Biochemist: What surface does this nanobody cover on its target, the thioredoxin-coupled arsenate reductase from Bacillaceae?

The target sequence is MTNNLLYFLSPHHNRSVIAEAWAEKSKLANWSFISSSWDGVMRDPLSIKAMQEVNIDLTTKPTQQLNNVLLEKASCIIAIYDFQNDPVPPLPSRFKNKLVQWNIPAPLKTSIDDIEKWAKYQEVCDTIAVNVKDLEGTLNFTY

The starting nanobody is EVQLVESGGGVVQPGGSLRLSCVASRIPVRLHAMAWYRQTPGNQRDWLATIMRLGRTKYADSVKGRFTVSRDNAKNTVYLQMNSLRPEDTALYYCRDIWNDYWGQGTLVTVSS

Predicted structure:
């Protein structure tokens, strides 16, 4: 039996848990999914609300920090962060061969308009969904 | 330089229909949440409709059921189909890329009784 682990990471466990949730709805047979943070944990209520609009409940997913056991176990690690404004993932170099990086900014906190905030959160969620969908071709073929 | 250019405004009688276009340059409209707003003199711009990257749409209550936002990725164009127009729909209509905060110049719609 080949059950590969895909480990999603983001600075504060918002973008990574969104990716985990989309991956669970994917056609990635023989994969399991988990997510963590590397720069503290704080589940953003607006991220929860955005995913609820597509019938995905993030409240069922516990927050957790980066875990060396999961890093070793993972077949593929995906770090999701803003390459310019977020801290880089603090991963030992031995994991580079299984690390993929996605440059996806967090929704900006400068927006004070609720429509603008909603749209920015939805755009982040949609971008992650597209990237997860693209994995179906890559991971099913490569692994 | 990113540009959003609205067109299709004009004068129409109450109950009529009009389709506005927003042609984008240097950004692909398929990658971004694109929205329509309108403004009357002396007032703030009012949000009307948004089409998300994956095609989901949302509407202000004032236009729901009468207006439809859509997108043609091949033409890099966002549309606003306005049906059952009323005099209170008279305004300057703007297209917006919400994430990058780009706005068009606006196109004037006049609904005269």
């Amino acid at each position: 039996m080949t059950n590969n682990l895909l480990y999603f990471l983001s600075p504060h466990h918002n973008r990574s848990v969104i990716a985990e949730a989309w991956a669970e709805k994917s056609k990635l047979a023989n994969w399991s999914f988990i997510s963590s943070s590397w720069d503290g944990v704080m589940r953003d209520p607006l991220s929860i609300k955005a995913m609820q609009e597509v019938n995905i409940d993030l409240t069922t997913k516990p927050t957790q920090q980066l875990n060396n056991v999961l890093l070793e176990k993972a077949s593929c690690i995906i770090a999701i962060y803003d390459f310019q404004n977020d801290p880089v993932p603090p991963l030992p170099s031995r994991f580079k061969n299984k690390l993929v990086q996605w440059n996806i900014p967090a929704p900006l906190k400068t927006s004070i308009d609720d429509i603008e905030k909603w749209a920015k959160y939805q755009e982040v969620c949609d971008t992650i969904a597209v990237n997860v969908k693209d994995l179906e071709g890559t991971l099913n073929f490569t692994y | 330089e990113v540009q959003l250019v609205e067109s299709g405004g004009g004068v129409v009688q109450p109950g009529g229909s009009l389709r506005l276009s927003c042609v984008a340059s240097r950004i692909p409209v398929r990658l971004h949440a694109m929205a329509w707003y309108r403004q009357t003199p002396g007032n703030q711009r009012d949000w009307l409709a948004t089409i998300m990257r994956l095609g989901r749409t949302k509407y202000a209550d004032s236009v729901k059921g009468r207006f439809t936002v859509s997108r043609d990725n091949a033409k890099n164009t966002v549309y606003l189909q306005m049906n059952s127009l009323r005099p209170e729909d008279t305004a300057l209509y703007y297209c917006r890329d919400i994430w990058n905060d780009y706005w068009g110049q606006g196109t004037l719609v006049t609904v005269s009784s």

Structural biologist: A mostly helical patch and an adjoining loop. The target's Glu116, Glu123 and Asp126 make it acidic, while Ile115, Trp118 and loop prolines offer nonpolar surface. Numbering runs sequentially along each chain, without an antibody scheme. Every structure and binding effect here, however plausible, is computed rather than measured. Each mutant is compared with the baseline, the best design so far.

Biochemist: Does His32 to Thr, in CDR1, make the nanobody stickier?

Structural biologist: No, it is predicted to be far less sticky. His32 hydrogen-bonds to the target's Glu123, and the mutant has no reliable pose. Threonine can also donate a hydrogen bond, but may be too short to reach.

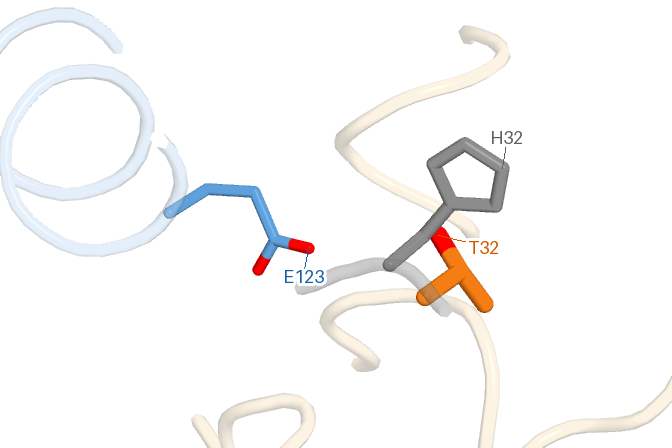
His32 to Thr beside Glu123, with the old side chain gray, the new one orange and target residues blue. Throughout, dashed lines are the polar contacts of just the one model drawn; some don't hold up in repeat predictions, and the text doesn't count them.

Biochemist: Does Arg53 to Gly, in CDR2, reduce affinity?

Structural biologist: Yes, predicted affinity falls sharply. Arg53 rests against the target's Asp126 and Val130 and hydrogen-bonds to Thr127. With glycine, the placement becomes uncertain. Removing the side chain probably sacrifices packing and loosens the loop.

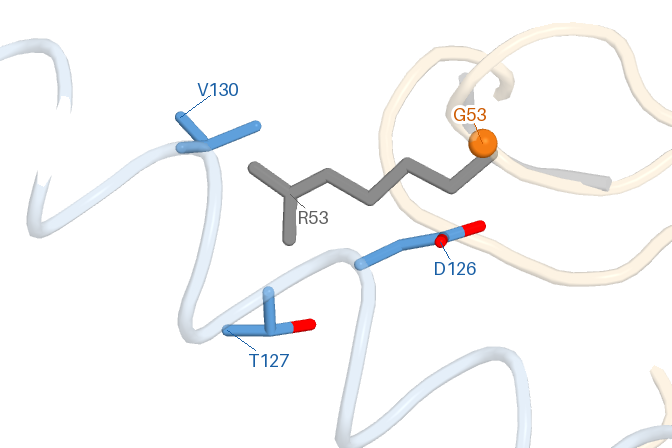
Arg53 to Gly, with the target's Asp126, Thr127 and Val130.

Biochemist: Is binding gained or reduced with Leu54 to Met, next door?

Structural biologist: Greatly reduced, in the prediction. Leu54 lies against the target's Asp126 and forms a backbone hydrogen bond with it. The mutant yields no trustworthy complex. Methionine is also hydrophobic, but its flexible, unbranched chain may hold this arrangement less well.

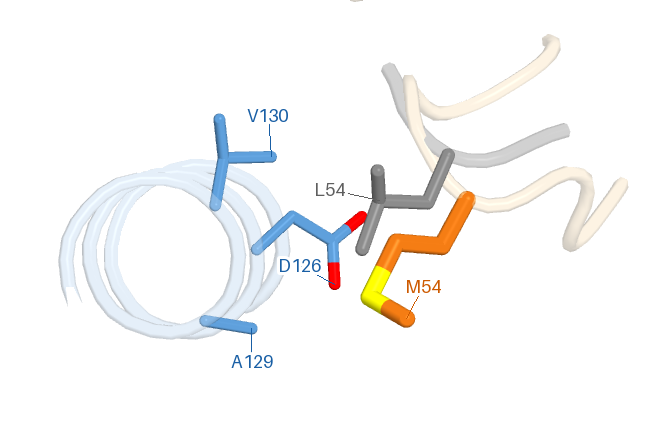
Leu54 to Met, with the target's Asp126, Ala129 and Val130.

Biochemist: Does Ile98 to Leu, in CDR3, make it stickier?

Structural biologist: No, it is expected to be much less sticky. Ile98 fits against the target's Glu116 and Ala119, whereas the leucine version has no dependable pose. The two are isomers, so shape presumably matters here.

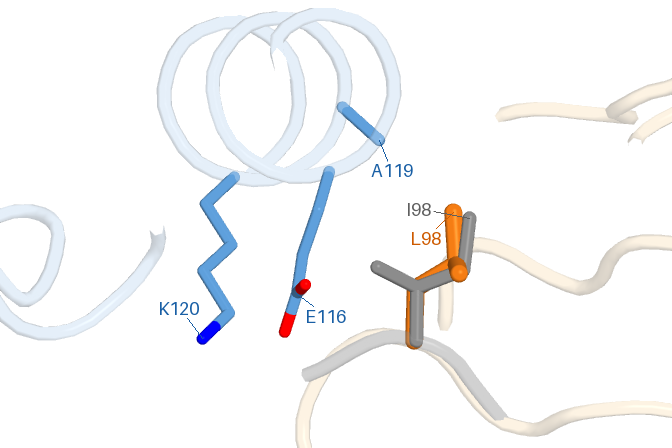
Ile98 to Leu, laid onto the baseline pose near the target's Glu116, Ala119 and Lys120.

Biochemist: Does Leu54 to Lys reduce affinity?

Structural biologist: Yes, computed affinity drops steeply. A positive charge might seem a good partner for the target's Asp126, but no convincing pose replaces leucine's packing and backbone bond. As with methionine, a long, flexible chain appears to be a poor substitute.

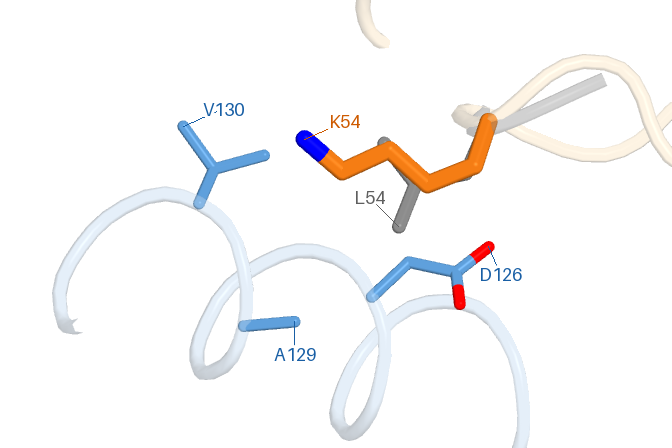
Leu54 to Lys, laid onto the baseline pose near the target's Asp126, Ala129 and Val130.

Biochemist: Is binding gained or reduced with Arg96 to His, in CDR3?

Structural biologist: Predicted binding is heavily reduced. Arg96 forms a salt bridge with the target's Glu116. Histidine is shorter and mostly uncharged at neutral pH, so it probably cannot keep that pairing, though the mutant's pose is too uncertain to tell.

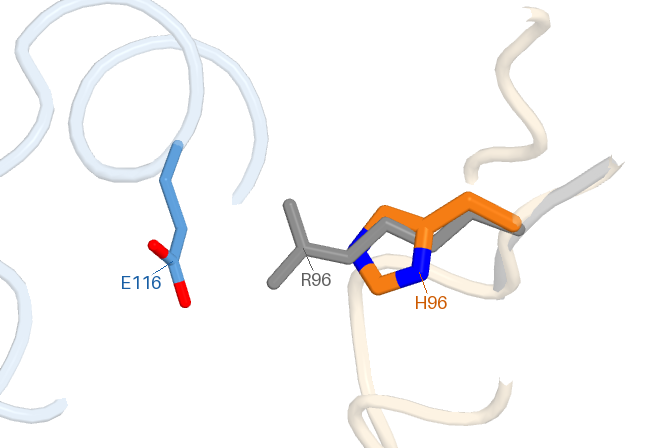
Arg96 to His, laid onto the baseline pose beside the target's Glu116.

Biochemist: Does Ile98 to Val make it stickier?

Structural biologist: No, the model makes it far less sticky and cannot place it with confidence. Valine keeps isoleucine's branch near the backbone but is a carbon shorter. Taken with leucine, this suggests that fitting the target's Glu116 and Ala119 needs both the branching and the reach.

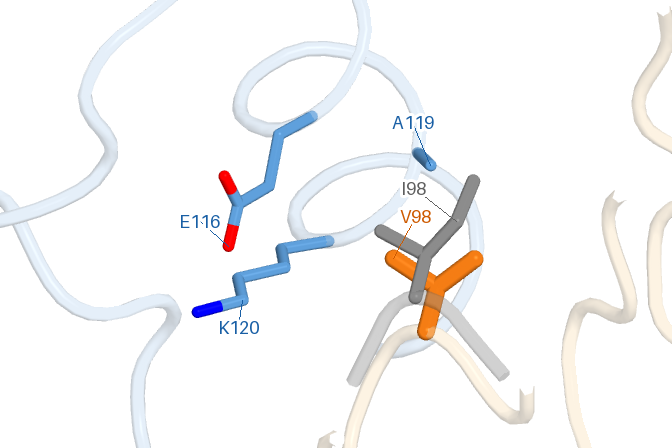
Ile98 to Val, with the target's Glu116, Ala119 and Lys120.

Biochemist: Does Ala33 to Leu, in CDR1, reduce affinity?

Structural biologist: Yes, a large decrease is predicted. Ala33 hydrogen-bonds through its backbone to the target's Glu123, which requires a close approach. The mutant has no settled pose, and I suspect the extra bulk crowds that spot.

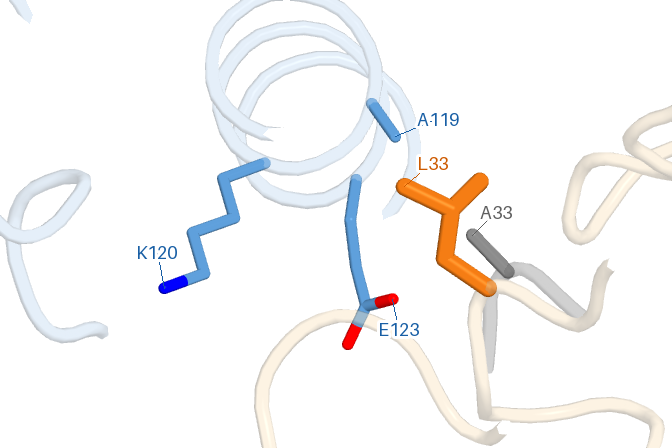
Ala33 to Leu, laid onto the baseline pose near the target's Ala119, Lys120 and Glu123.

Biochemist: Is binding gained or reduced with Arg53 to Val?

Structural biologist: Gained, by the prediction, so this becomes the baseline. Valine gives up arginine's contacts with the target's Thr127 and Val130, but still sits against Asp126 and adds a backbone hydrogen bond to it. The binder's Leu54 now reaches the target's Trp22, and its Lys58 forms a salt bridge with the target's Glu53, while its Thr50 and Met52 leave Trp118. A compact, branched residue may let CDR2 reseat, while giving support that glycine cannot.

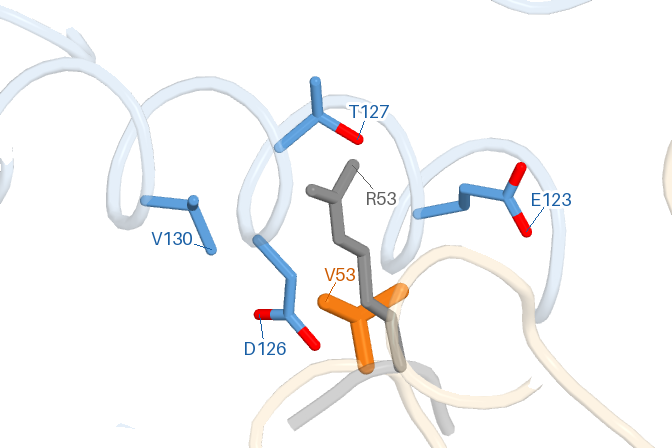
Arg53 to Val, with the target's Glu123, Asp126, Thr127 and Val130.

Biochemist: With Val53 in place, does Lys58 to Asn, in CDR2, make it stickier?

Structural biologist: No, it is modelled as less sticky. Lysine pairs with the target's Glu53 and leans on Trp118, whereas the shorter, neutral asparagine only grazes Gln122. The binder's Arg56 takes up a salt bridge with Glu53 but loses its hydrogen bond to Gln122, an exchange that apparently fails to compensate.

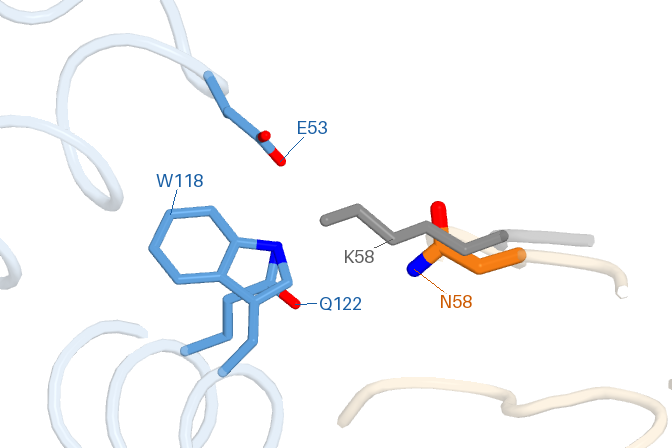
Lys58 to Asn, with the target's Glu53, Trp118 and Gln122.

Biochemist: Does Leu54 to Met reduce affinity on this new baseline?

Structural biologist: Yes, the expected decrease is again large. Leucine now touches the target's Trp22 and Ala129 as well as Asp126, and keeps its backbone bond. Methionine still gives no credible pose, so the preference for leucine holds with either neighbor at position 53.

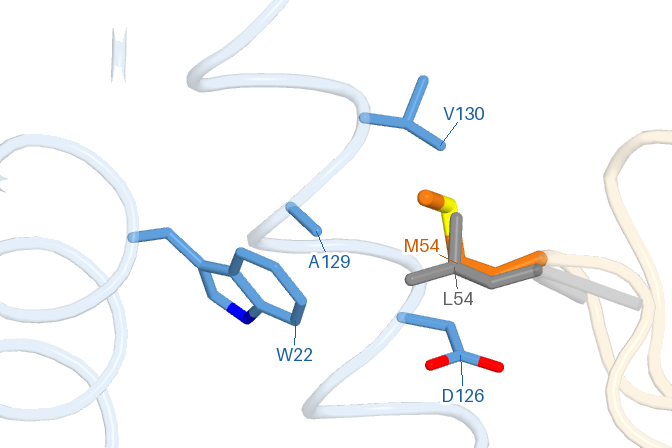
Leu54 to Met, with the target's Trp22, Asp126, Ala129 and Val130.

Biochemist: And is binding gained or reduced with His32 to Thr here?

Structural biologist: Strongly reduced in the model, with the placement again in doubt. His32 still hydrogen-bonds to the target's Glu123 in the baseline, and the change in CDR2 does not seem to make it dispensable.

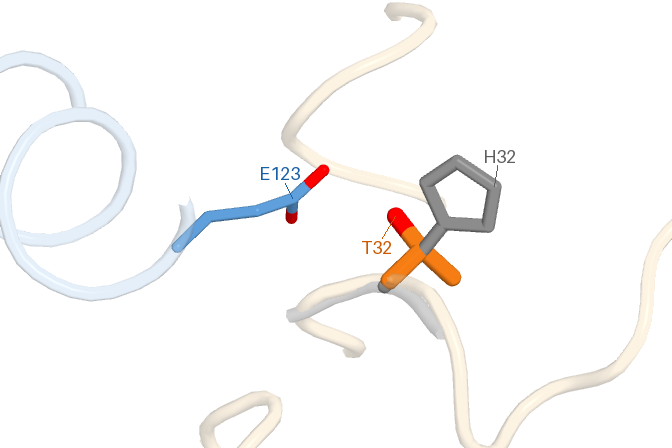
His32 to Thr, laid onto the baseline pose beside the target's Glu123.

Biochemist: Does Leu31 to Lys, in CDR1, make it stickier?

Structural biologist: Yes, it is predicted to be stickier, and the baseline now carries Lys31 with Val53. Both leucine and lysine only brush the target's Glu123, so direct contacts don't explain the gain. The binder's Met52 does return to the target's Trp118, and a positive charge near an acidic surface could help from a distance.

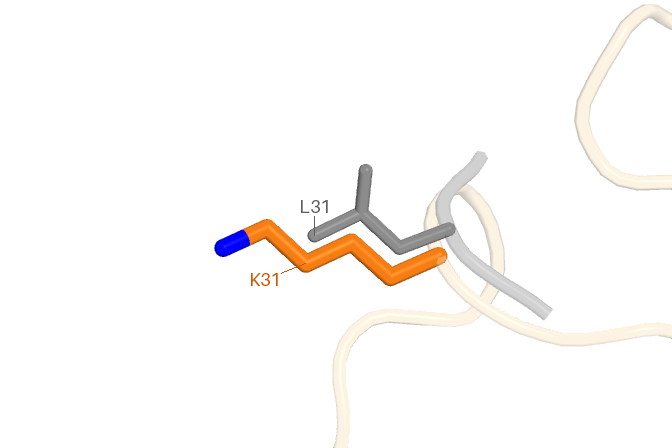
Leu31 to Lys, with no target residue close enough to be drawn.

Biochemist: Does the binder's Leu54 to Val reduce affinity?

Structural biologist: Yes, modelled affinity falls a long way. Leucine nestles against the target's Trp22 and Asp126, with its backbone bonded to the latter. Valine leaves the pose unresolved. It is branched too, but shorter, so branching alone seems insufficient.

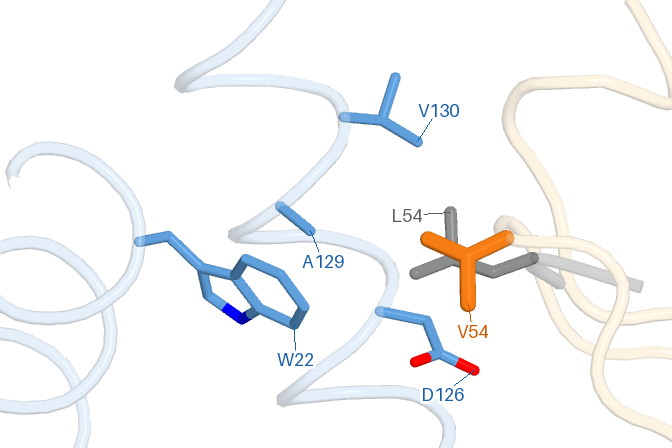
The binder's Leu54 to Val, with the target's Trp22, Asp126, Ala129 and Val130.

Biochemist: Is binding gained or reduced with Val53 to Trp?

Structural biologist: Computed binding is greatly reduced. Val53 now simply rests on the target's Asp126, and the tryptophan mutant cannot be placed reliably. Arginine is large yet accommodated here, so the trouble may be the broad, rigid ring, which cannot bend aside.

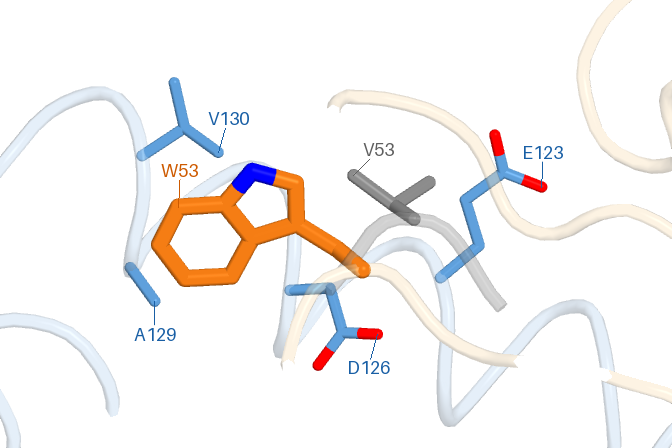
Val53 to Trp, with the target's Glu123, Asp126, Ala129 and Val130.

Biochemist: Does Met52 to Leu, in CDR2, make it stickier?

Structural biologist: Yes, stickier in the prediction, so Leu52 joins the baseline. Methionine contacts the target's Trp118, Ala119 and Gln122, and leucine keeps Trp118 and Gln122 while letting go of Ala119. No added contact accounts for the gain, but the less flexible leucine may pay a smaller price for settling against the tryptophan.

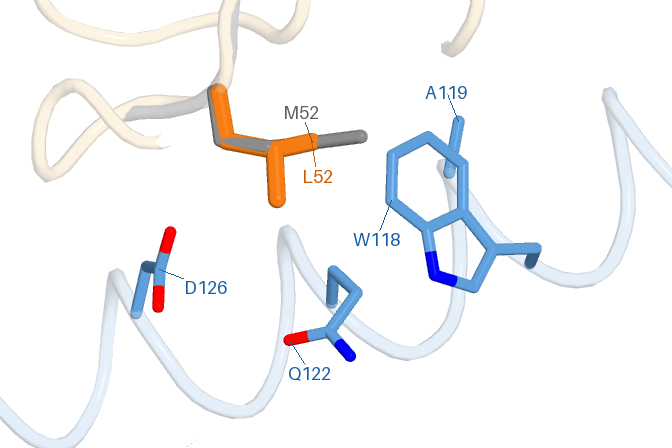
Met52 to Leu, with the target's Trp118, Ala119, Gln122 and Asp126.

Biochemist: With Leu52 present, does Lys58 to Asn reduce affinity?

Structural biologist: Yes, predicted affinity decreases. In this baseline Lys58 lies against the target's Trp118 without a salt bridge, and asparagine again just skims Gln122. The binder's Thr50 and Leu52 also lose Trp118, and its His32 stops packing against the target's Glu123, although Val53 gains contact there. Both asparagine mutants lose residue 58's hold on Trp118, which suggests that lysine's long hydrocarbon stem matters.

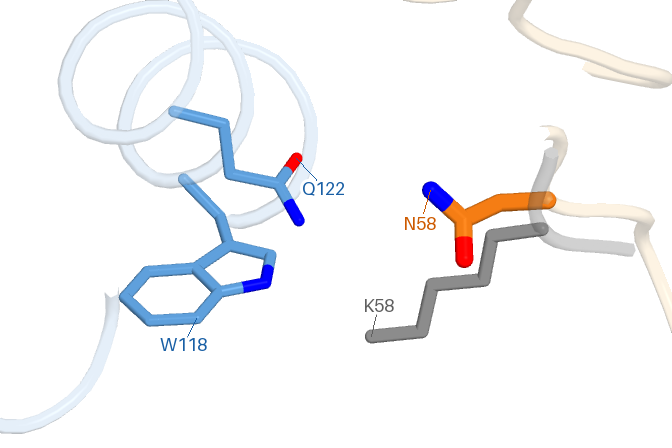
Lys58 to Asn, with the target's Trp118 and Gln122.

Biochemist: Is binding gained or reduced with Leu54 to Gly?

Structural biologist: Sharply reduced, by the prediction, and no firm pose emerges. Glycine could in principle keep the backbone bond to the target's Asp126, but has no side chain to pack there. Leucine's size and shape may be what holds that backbone in position.

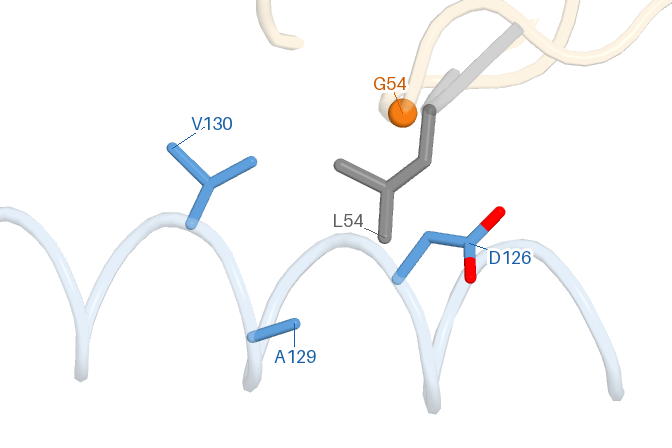
Leu54 to Gly, with the target's Asp126, Ala129 and Val130.

Biochemist: Which design comes out best overall?

Structural biologist: The one combining Leu31 to Lys, Met52 to Leu and Arg53 to Val. It is predicted to bind far better than the starting nanobody, with a confidently modelled interface.

Its sequence is EVQLVESGGGVVQPGGSLRLSCVASRIPVRKHAMAWYRQTPGNQRDWLATILVLGRTKYADSVKGRFTVSRDNAKNTVYLQMNSLRPEDTALYYCRDIWNDYWGQGTLVTVSS

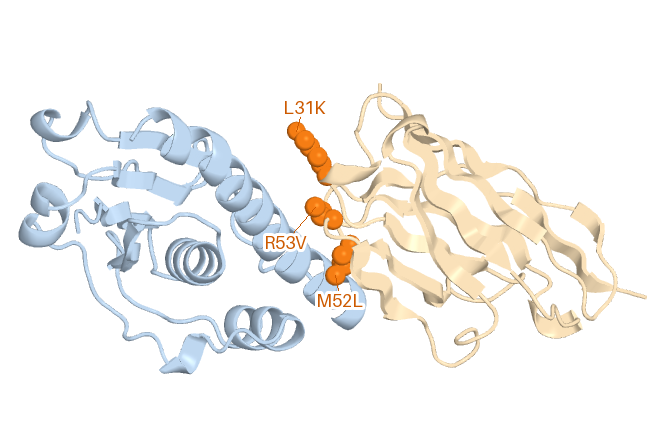
The whole final complex, with the target pale blue, the binder pale orange and side chains that differ from the start as orange spheres.

Biochemist: So what does this target want from a binder?

Structural biologist: The predictions favor precise partners for its acidic residues. For Glu123, the binder offers His32 and the backbone of a small Ala33. For Glu116, it offers a long, charged Arg96 and the particular shape of Ile98. For Asp126, it offers a compact Val53 and the side chain and backbone of Leu54. Around the target's Trp118, the models prefer Leu52 and the long chain of Lys58. Lysine is also favored at the peripheral position 31, for less certain reasons.

Other binder residues contribute contacts but are not varied, so their preferences are unknown. Trp99 spans the target's Pro105 to Pro107 loop and Lys120, Glu123 and Val124. Arg56 meets the target's Glu53, Val54 and Gln122, Thr50 touches Trp118, and the framework's Trp47 covers Ile115.

The predictions argue against shortening binder residues 32, 58 or 96, enlarging 33, putting glycine or tryptophan at 53, or replacing Leu54 or Ile98, even with similar hydrophobic residues. Nor does positive charge help everywhere on this acidic surface: valine is favored over arginine at 53, and leucine over lysine at 54.